The starting design is a 70-residue minibinder that lays its long first helix across a helical face of the protein FliT from Ferrimonas, then continues through a loop into a second helix. Nothing here comes from an assay: structures and effects on binding are all model predictions.

Target sequence: MKDGKTSTEQWLRIGQALEKFAGDQDWARVAQIDRKMQQLLRAQGKPTNDEERQARQALALTHQDVLAQLIGARDRLANEMDRFQQQREGVSAYRRTELSSEPDNH

Starting design: MKLNPLSFFERFRRLRKLRREIKRYTLRFIERIFYMKMKGEWPGPDPPPDPEKKKEEKKEFIKAKKKVLA

The predicted pose of the binder on its target:
Amino acid sequence: MKDGKTSTEQWLRIGQALEKFAGDQDWARVAQIDRKMQQLLRAQGKPTNDEERQARQALALTHQDVLAQLIGARDRLANEMDRFQQQREGVSAYRRTELSSEPDNH
Amino acid sequence: MKLNPLSFFERFRRLRKLRREIKRYTLRFIERIFYMKMKGEWPGPDPPPDPEKKKEEKKEFIKAKKKVLA
């Protein structure tokens, strides 16, 4: 069982995991790590020393950076989906235009 | 490219699912920070603004302006 000193180590490990999985674009694991972070924040309350306080500060900065990466990934996916939608609509418009360009007027 | 009708629908479905999941994770990140800051337990900076919330606030502003003019 890990003891009280592991609080600082846990914060550092959470930050490293967030950075690693965000870099891998493994957002499911990023969300899992965020959930562990919440559980630790609720369980441990206030920092008990300067070292832990600094580790939490560094984690907060990492969490913000990962949030920005999440927003970027969401916007990138929206653009990719727009390209798929335009590609699908382009095929439909082309097919309809081809039919219209060949009307059989007797 | 190796797009066929099944590959296209499968890729689109996968992208839609992934987008929905990332949107959920983003909201959870923001809500978690807000919740902890309200309790005084979050030592980090404020979260960045949510673009969907900004869009809603813009709609509310336009609606309020329209009412004043009427």

Early in the binder's first helix, F8, F12 and L15 gather around target F84 and M81, while R11 forms a salt bridge with target E80. Further along, binder F29 sits among target V30, D34, H63, V66, L67 and L70, and W42 in the loop rests against target M37, L41, A60 and H63. Every substitution below is in the binder, and each mutant is compared with the reference, the best design up to that point.

The mutant with L15F, R16Y and I22V underperforms in silico. It cannot be placed reliably on the target, so its contacts are unknown. The original residues lie along target M81, L77 and W27, and changing their sizes together may spoil the fit of the helix.

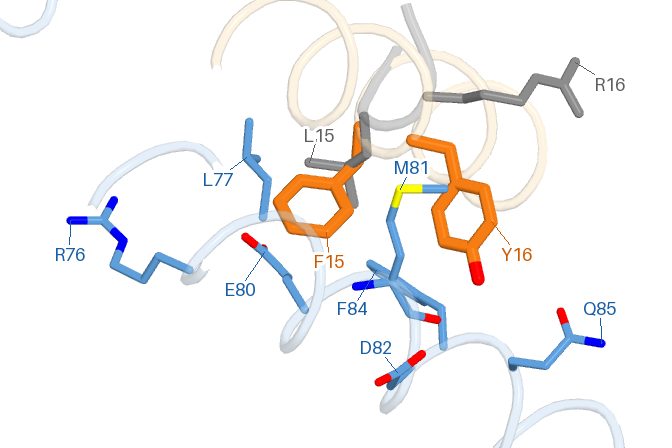
L15F and R16Y near target L77, M81 and F84, with the mutant laid onto the earlier pose, old side chains in gray, new ones in orange and target residues in blue. The close-ups each come from a single predicted structure, whose polar contacts are dashed; a bond that most other predictions lack is treated as absent in the text.

For Y25V with A70S, the predicted effect is positive, and this becomes the reference. Valine keeps the tyrosine's contacts with target A31 and L70 but gives up W27 and A28, while binder E21 gains a hydrogen bond to the target A28 backbone. Since S70 has no lasting contact, the likelier explanation is that a smaller side chain at 25 lets the helix settle.

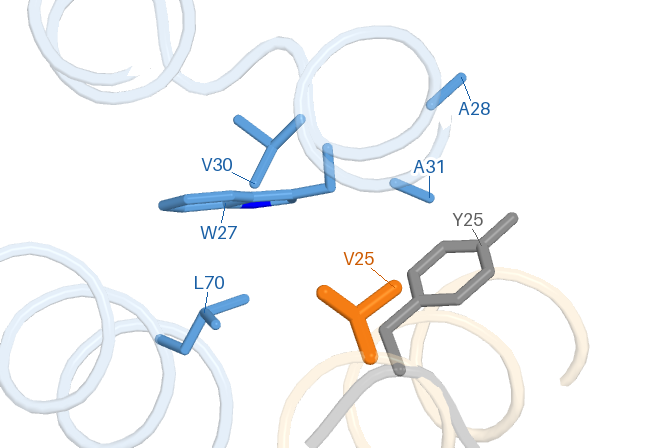
Y25V beside target W27, A28, A31 and L70.

F8Y with P51F leaves the prediction essentially unchanged, and neither is kept. Y8 adds a hydrogen bond to the backbone of target F84 and reaches R88, and F51 finds target D65. However, the pose shifts and binder P45 leaves target Q64, perhaps offsetting those gains.

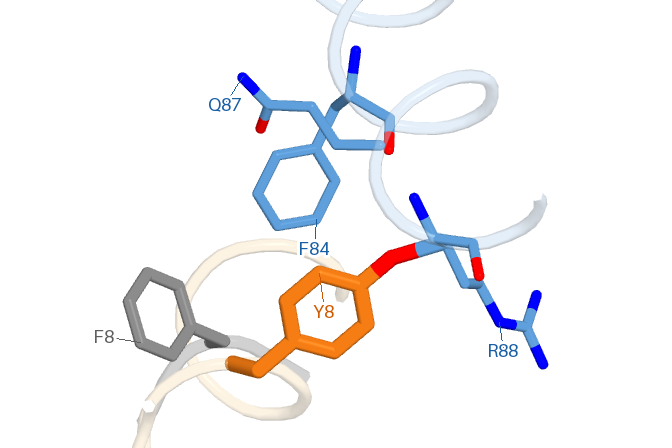
F8Y beside target F84, Q87 and R88.

Pairing R19L with K39Q outperforms the reference in silico, and both are carried forward. Like the arginine, L19 lies against target L77 and M81, and it also meets R74. Removing a positive charge beside that target arginine plausibly helps, and the backbone of binder K67 now hydrogen-bonds to it. Position 39 has no steady contact before or after.

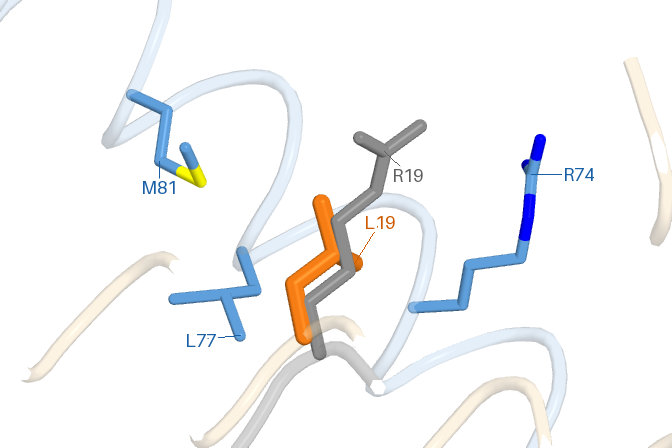
R19L among target R74, L77 and M81.

P5S with K67R has a neutral predicted effect, so the reference stands. R67 keeps the backbone bond to target R74 and adds a salt bridge with D75, while position 5 stays off the interface. An exposed ion pair may be worth little when water already satisfies both charges.

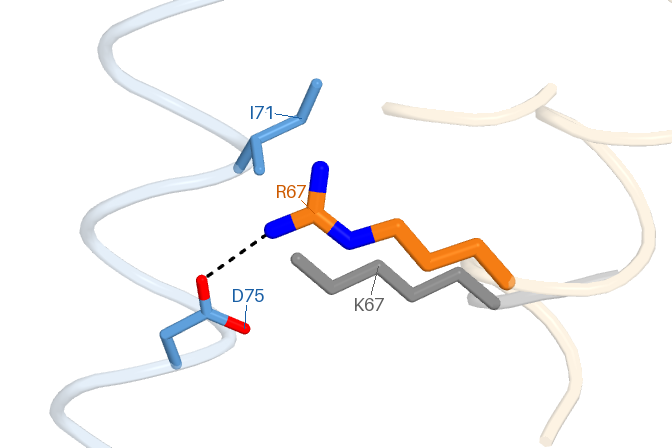
K67R near target I71 and D75.

With F29M and G44P, the predicted effect is strongly negative. No dependable pose emerges. The mutant loses the ring that fills the pocket between target V30 and L67, and it also stiffens a loop glycine that brushes target Q57. Either could contribute.

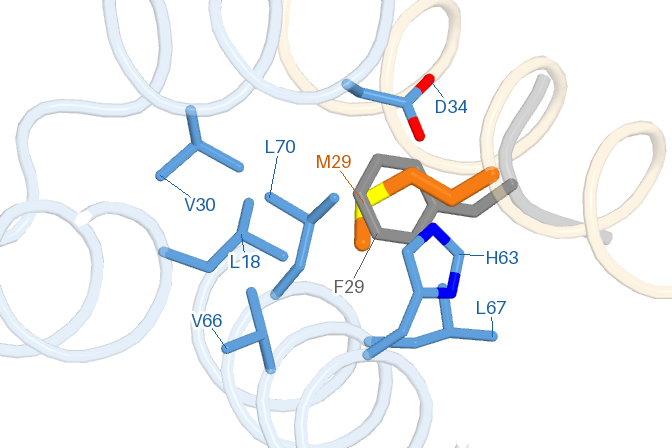
F29M among target V30, H63, V66, L67 and L70.

The combination of E21F and V25W underperforms by a wide margin in silico. F21 contacts target W27 and A28, while W25 trades target L70 for D34 and R35. The pose moves, separating binder L15 from target L77 and breaking the bond from binder K67 to target R74. The added bulk probably pushes the helix out of its seat.

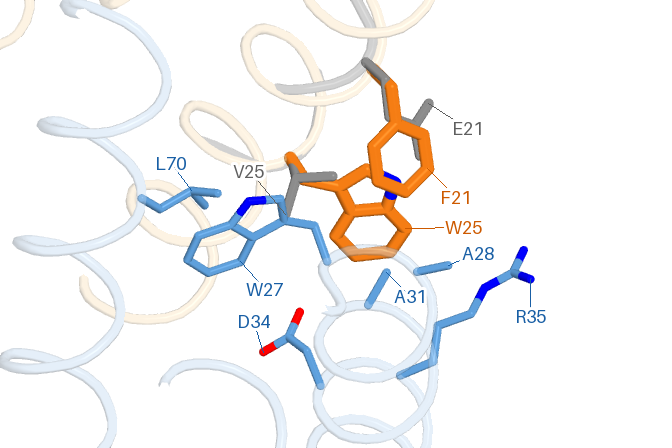
E21F and V25W near target W27, A28, A31, D34 and R35.

F29Y with G44L also has a large negative predicted effect. The model finds no pose it trusts. Tyrosine adds only a hydroxyl, but burying it in a largely nonpolar pocket could be costly, as could replacing the flexible glycine.

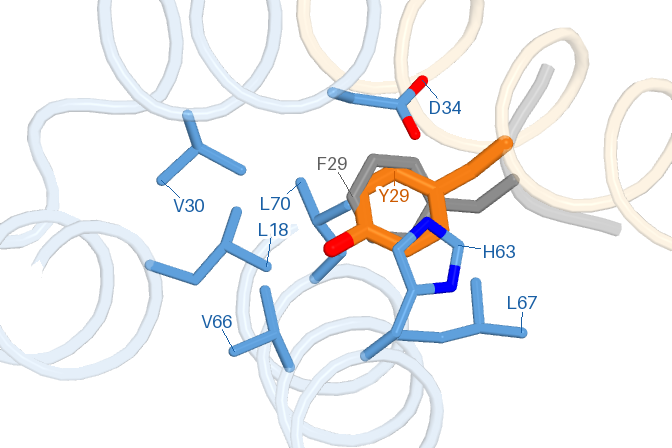
F29Y among target V30, D34, H63, V66 and L67.

Together, F8Y, R11Q and W42F underperform in silico. Y8 stays on target F84, but Q11 loses the salt bridge with target E80 and only grazes F84. F42 retains target A60 while losing M37, L41 and H63, which suggests that the smaller ring cannot span this patch.

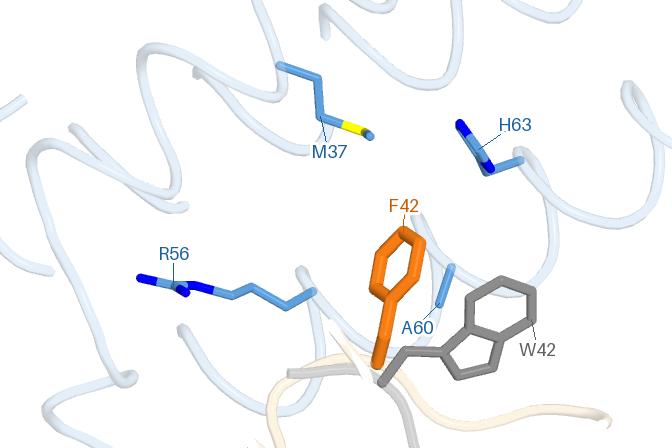
W42F near target M37, A60 and H63, with the old binder laid onto the new pose.

For R16K, F29L and P43I, the predicted effect is negative. K16 still meets target M81, and I43 moves from target R56 to Q57. L29 holds target D34, H63 and L67 but no longer reaches V30, V66 or L70, so an underfilled pocket is a likely cause.

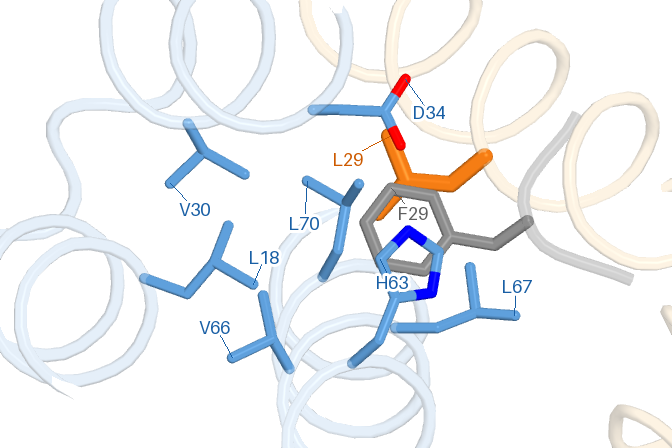
F29L among target V30, D34, H63, L67 and L70.

The mutant carrying F29Q and I30W underperforms severely in silico. Its placement is too uncertain to read contacts from. A polar amide probably suits the phenylalanine's pocket poorly, and tryptophan may crowd target L67, where the isoleucine rests.

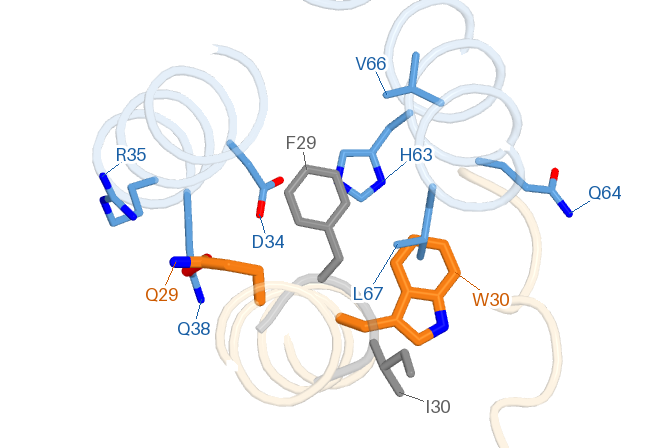
F29Q and I30W near target D34, H63, V66 and L67.

F29M with K37M gives a strongly negative predicted effect. M29 keeps most of the pocket contacts but loses target L70, and binder R11 parts from target E80. Position 37 has no steady contact in either form, which points toward the methionine at 29, although the contact changes seem modest for so large a drop.

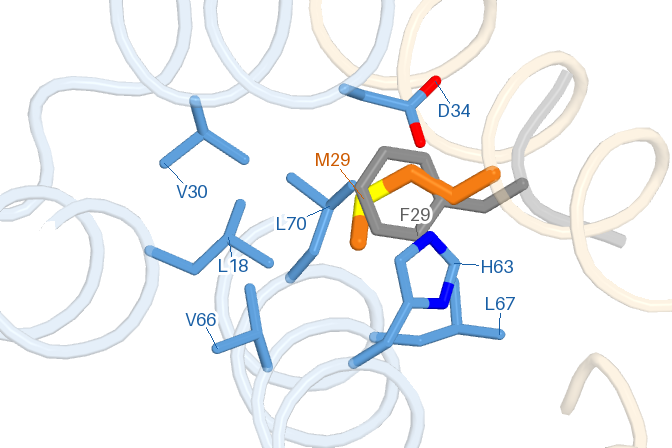
F29M among target V30, V66, L67 and L70.

L19K with R32V underperforms the reference in silico. K19 returns a positive charge to the vicinity of target R74 and loses contact with it, consistent with a preference for leucine here. V32 still touches target Q38 and H63 but can form neither the arginine's salt bridge with D34 nor its hydrogen bond to Q38. Both changes may cost something.

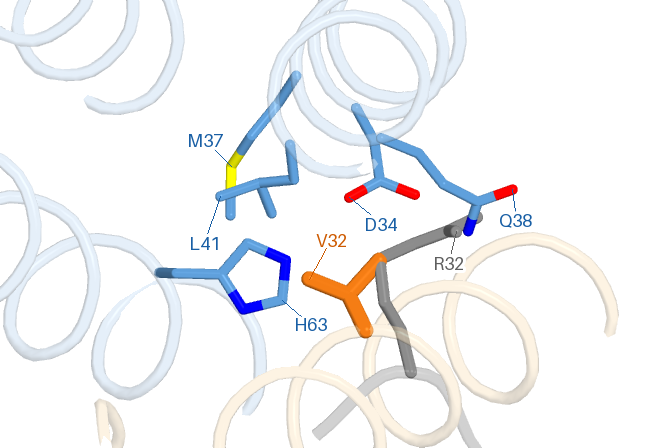
R32V beside target D34, M37, Q38 and H63.

The predicted effect of L15Y with T26Y is negative. Y15 remains on target L77 and M81 but leaves E80, while Y26 presses against target L67 and I71, which threonine only skims. The pose shifts, pulling binder V25 off target A31 and binder I33 off target H63. The new rings may be too bulky for this face of the helix.

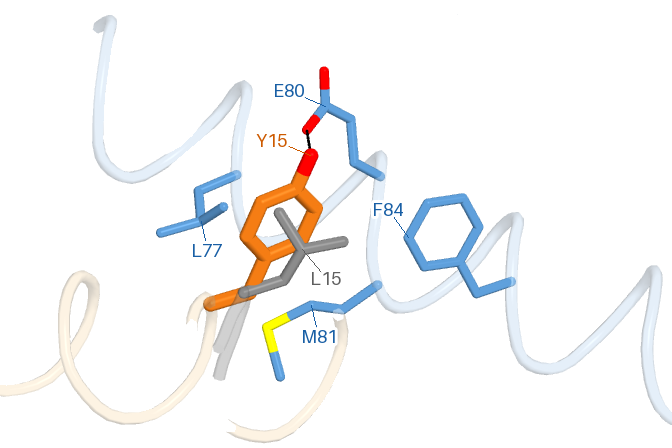
L15Y beside target L77, E80, M81 and F84.

Combining R16I, K23Y and D46E underperforms badly in silico. I16 and Y23 only brush target M81 and R74, which the original long side chains lie against, and position 46 makes no steady contact. Binder I33 and W42 both lose target H63. Removing the like-charge pairing of binder K23 and target R74 does not rescue this set.

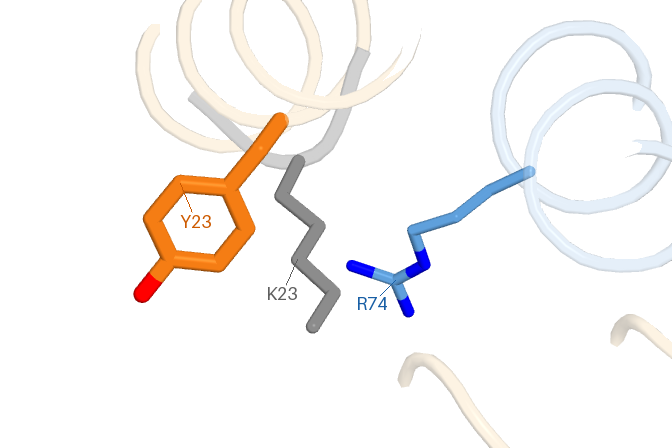
K23Y beside target R74.

For L15R, E41D and K67Y, the predicted effect is strongly positive, and the mutant becomes the reference. R15 keeps the leucine's contacts with target L77, E80 and M81, adds F84, and takes over the E80 salt bridge from binder R11. Arginine seems suited to a site offering both nonpolar surface and an acid. Y67 rests against target D75 and hydrogen-bonds to it, binder S70 bonds to target R74, and D41 loses a faint contact with target R56. How the gain divides among the substitutions is unresolved.

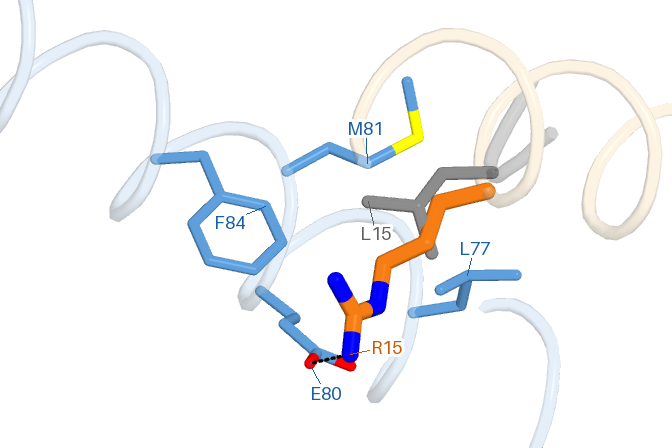
L15R among target L77, E80, M81 and F84.

L18R, F29M and G44P together underperform sharply in silico. R18 stays on target L77 and bonds to the backbone of target Q25, and P44 gains a backbone bond to target Q57. Those additions apparently cannot make up for M29 losing target V66 and L70, and binder R15 losing its salt bridge with target E80.

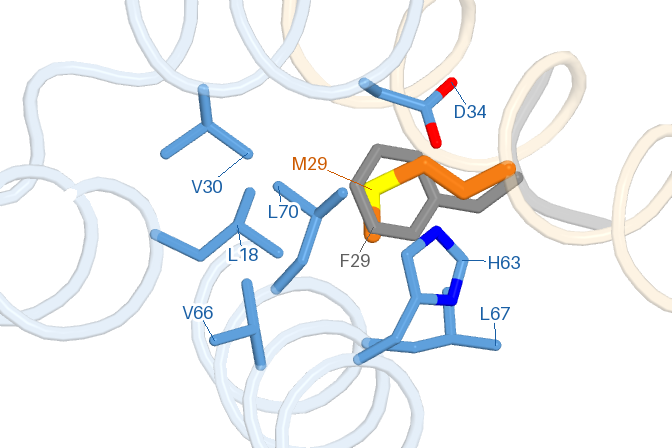
F29M among target V30, D34, H63, V66 and L70.

With F29M, R32V and G44P, the predicted effect is again strongly negative. M29 misses target V30 and L70, and V32 gives up target D34 and H63. P44 bonds to target Q57 through the backbone, but binder Y67 no longer lies against target D75. Weakening neighboring contacts at 29 and 32 may loosen the whole interface.

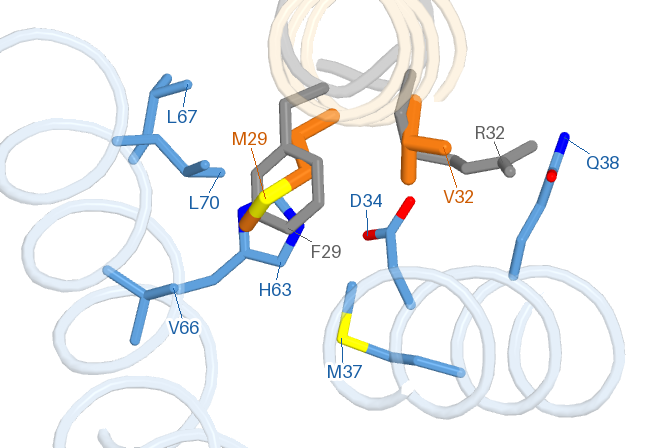
F29M and R32V near target V30, D34, Q38, H63 and L70.

The best design overall carries L15R, R19L, Y25V, K39Q, E41D, K67Y and A70S. It far outperforms the starting design in silico, and its interface is predicted with confidence.

Final design: MKLNPLSFFERFRRRRKLLREIKRVTLRFIERIFYMKMQGDWPGPDPPPDPEKKKEEKKEFIKAKKYVLS

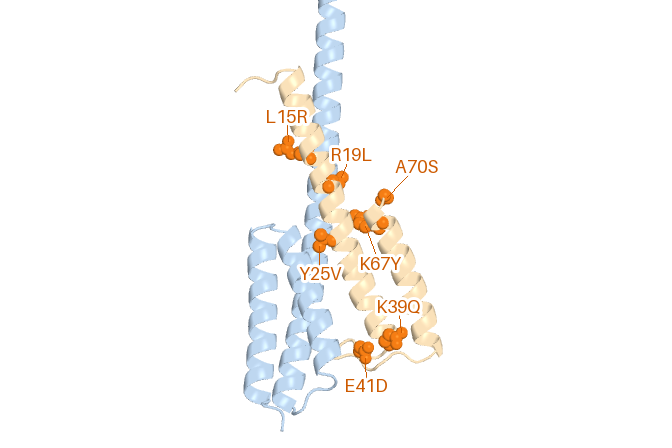
The whole final complex, with the target in pale blue, the binder in pale orange and side chains that differ from the start as orange spheres.

The predictions favor phenylalanine at binder position 29, filling the pocket lined by target V30, H63, V66, L67 and L70. Every mutant that replaces it underperforms, though each carries other substitutions too. Nearby, they favor R32 to pair with target D34, the broad ring of W42 across target M37, A60 and H63, and a compact nonpolar residue at 25 against target A31 and L70.

At the other end of the site, the favored design keeps F8 and F12 on target F84, with arginine at 15 to pair with target E80 and leucine at 19 against target R74, L77 and M81. Binder Y67 and S70 add hydrogen bonds to target D75 and R74. Since all these preferences come from combined substitutions, they are inferences. The predictions argue against bulky rings at 15, 25 and 26, positive charge at 19, and smaller or more polar residues at 29. Changes at G44 appear only alongside the loss of F29, so their own cost remains unknown.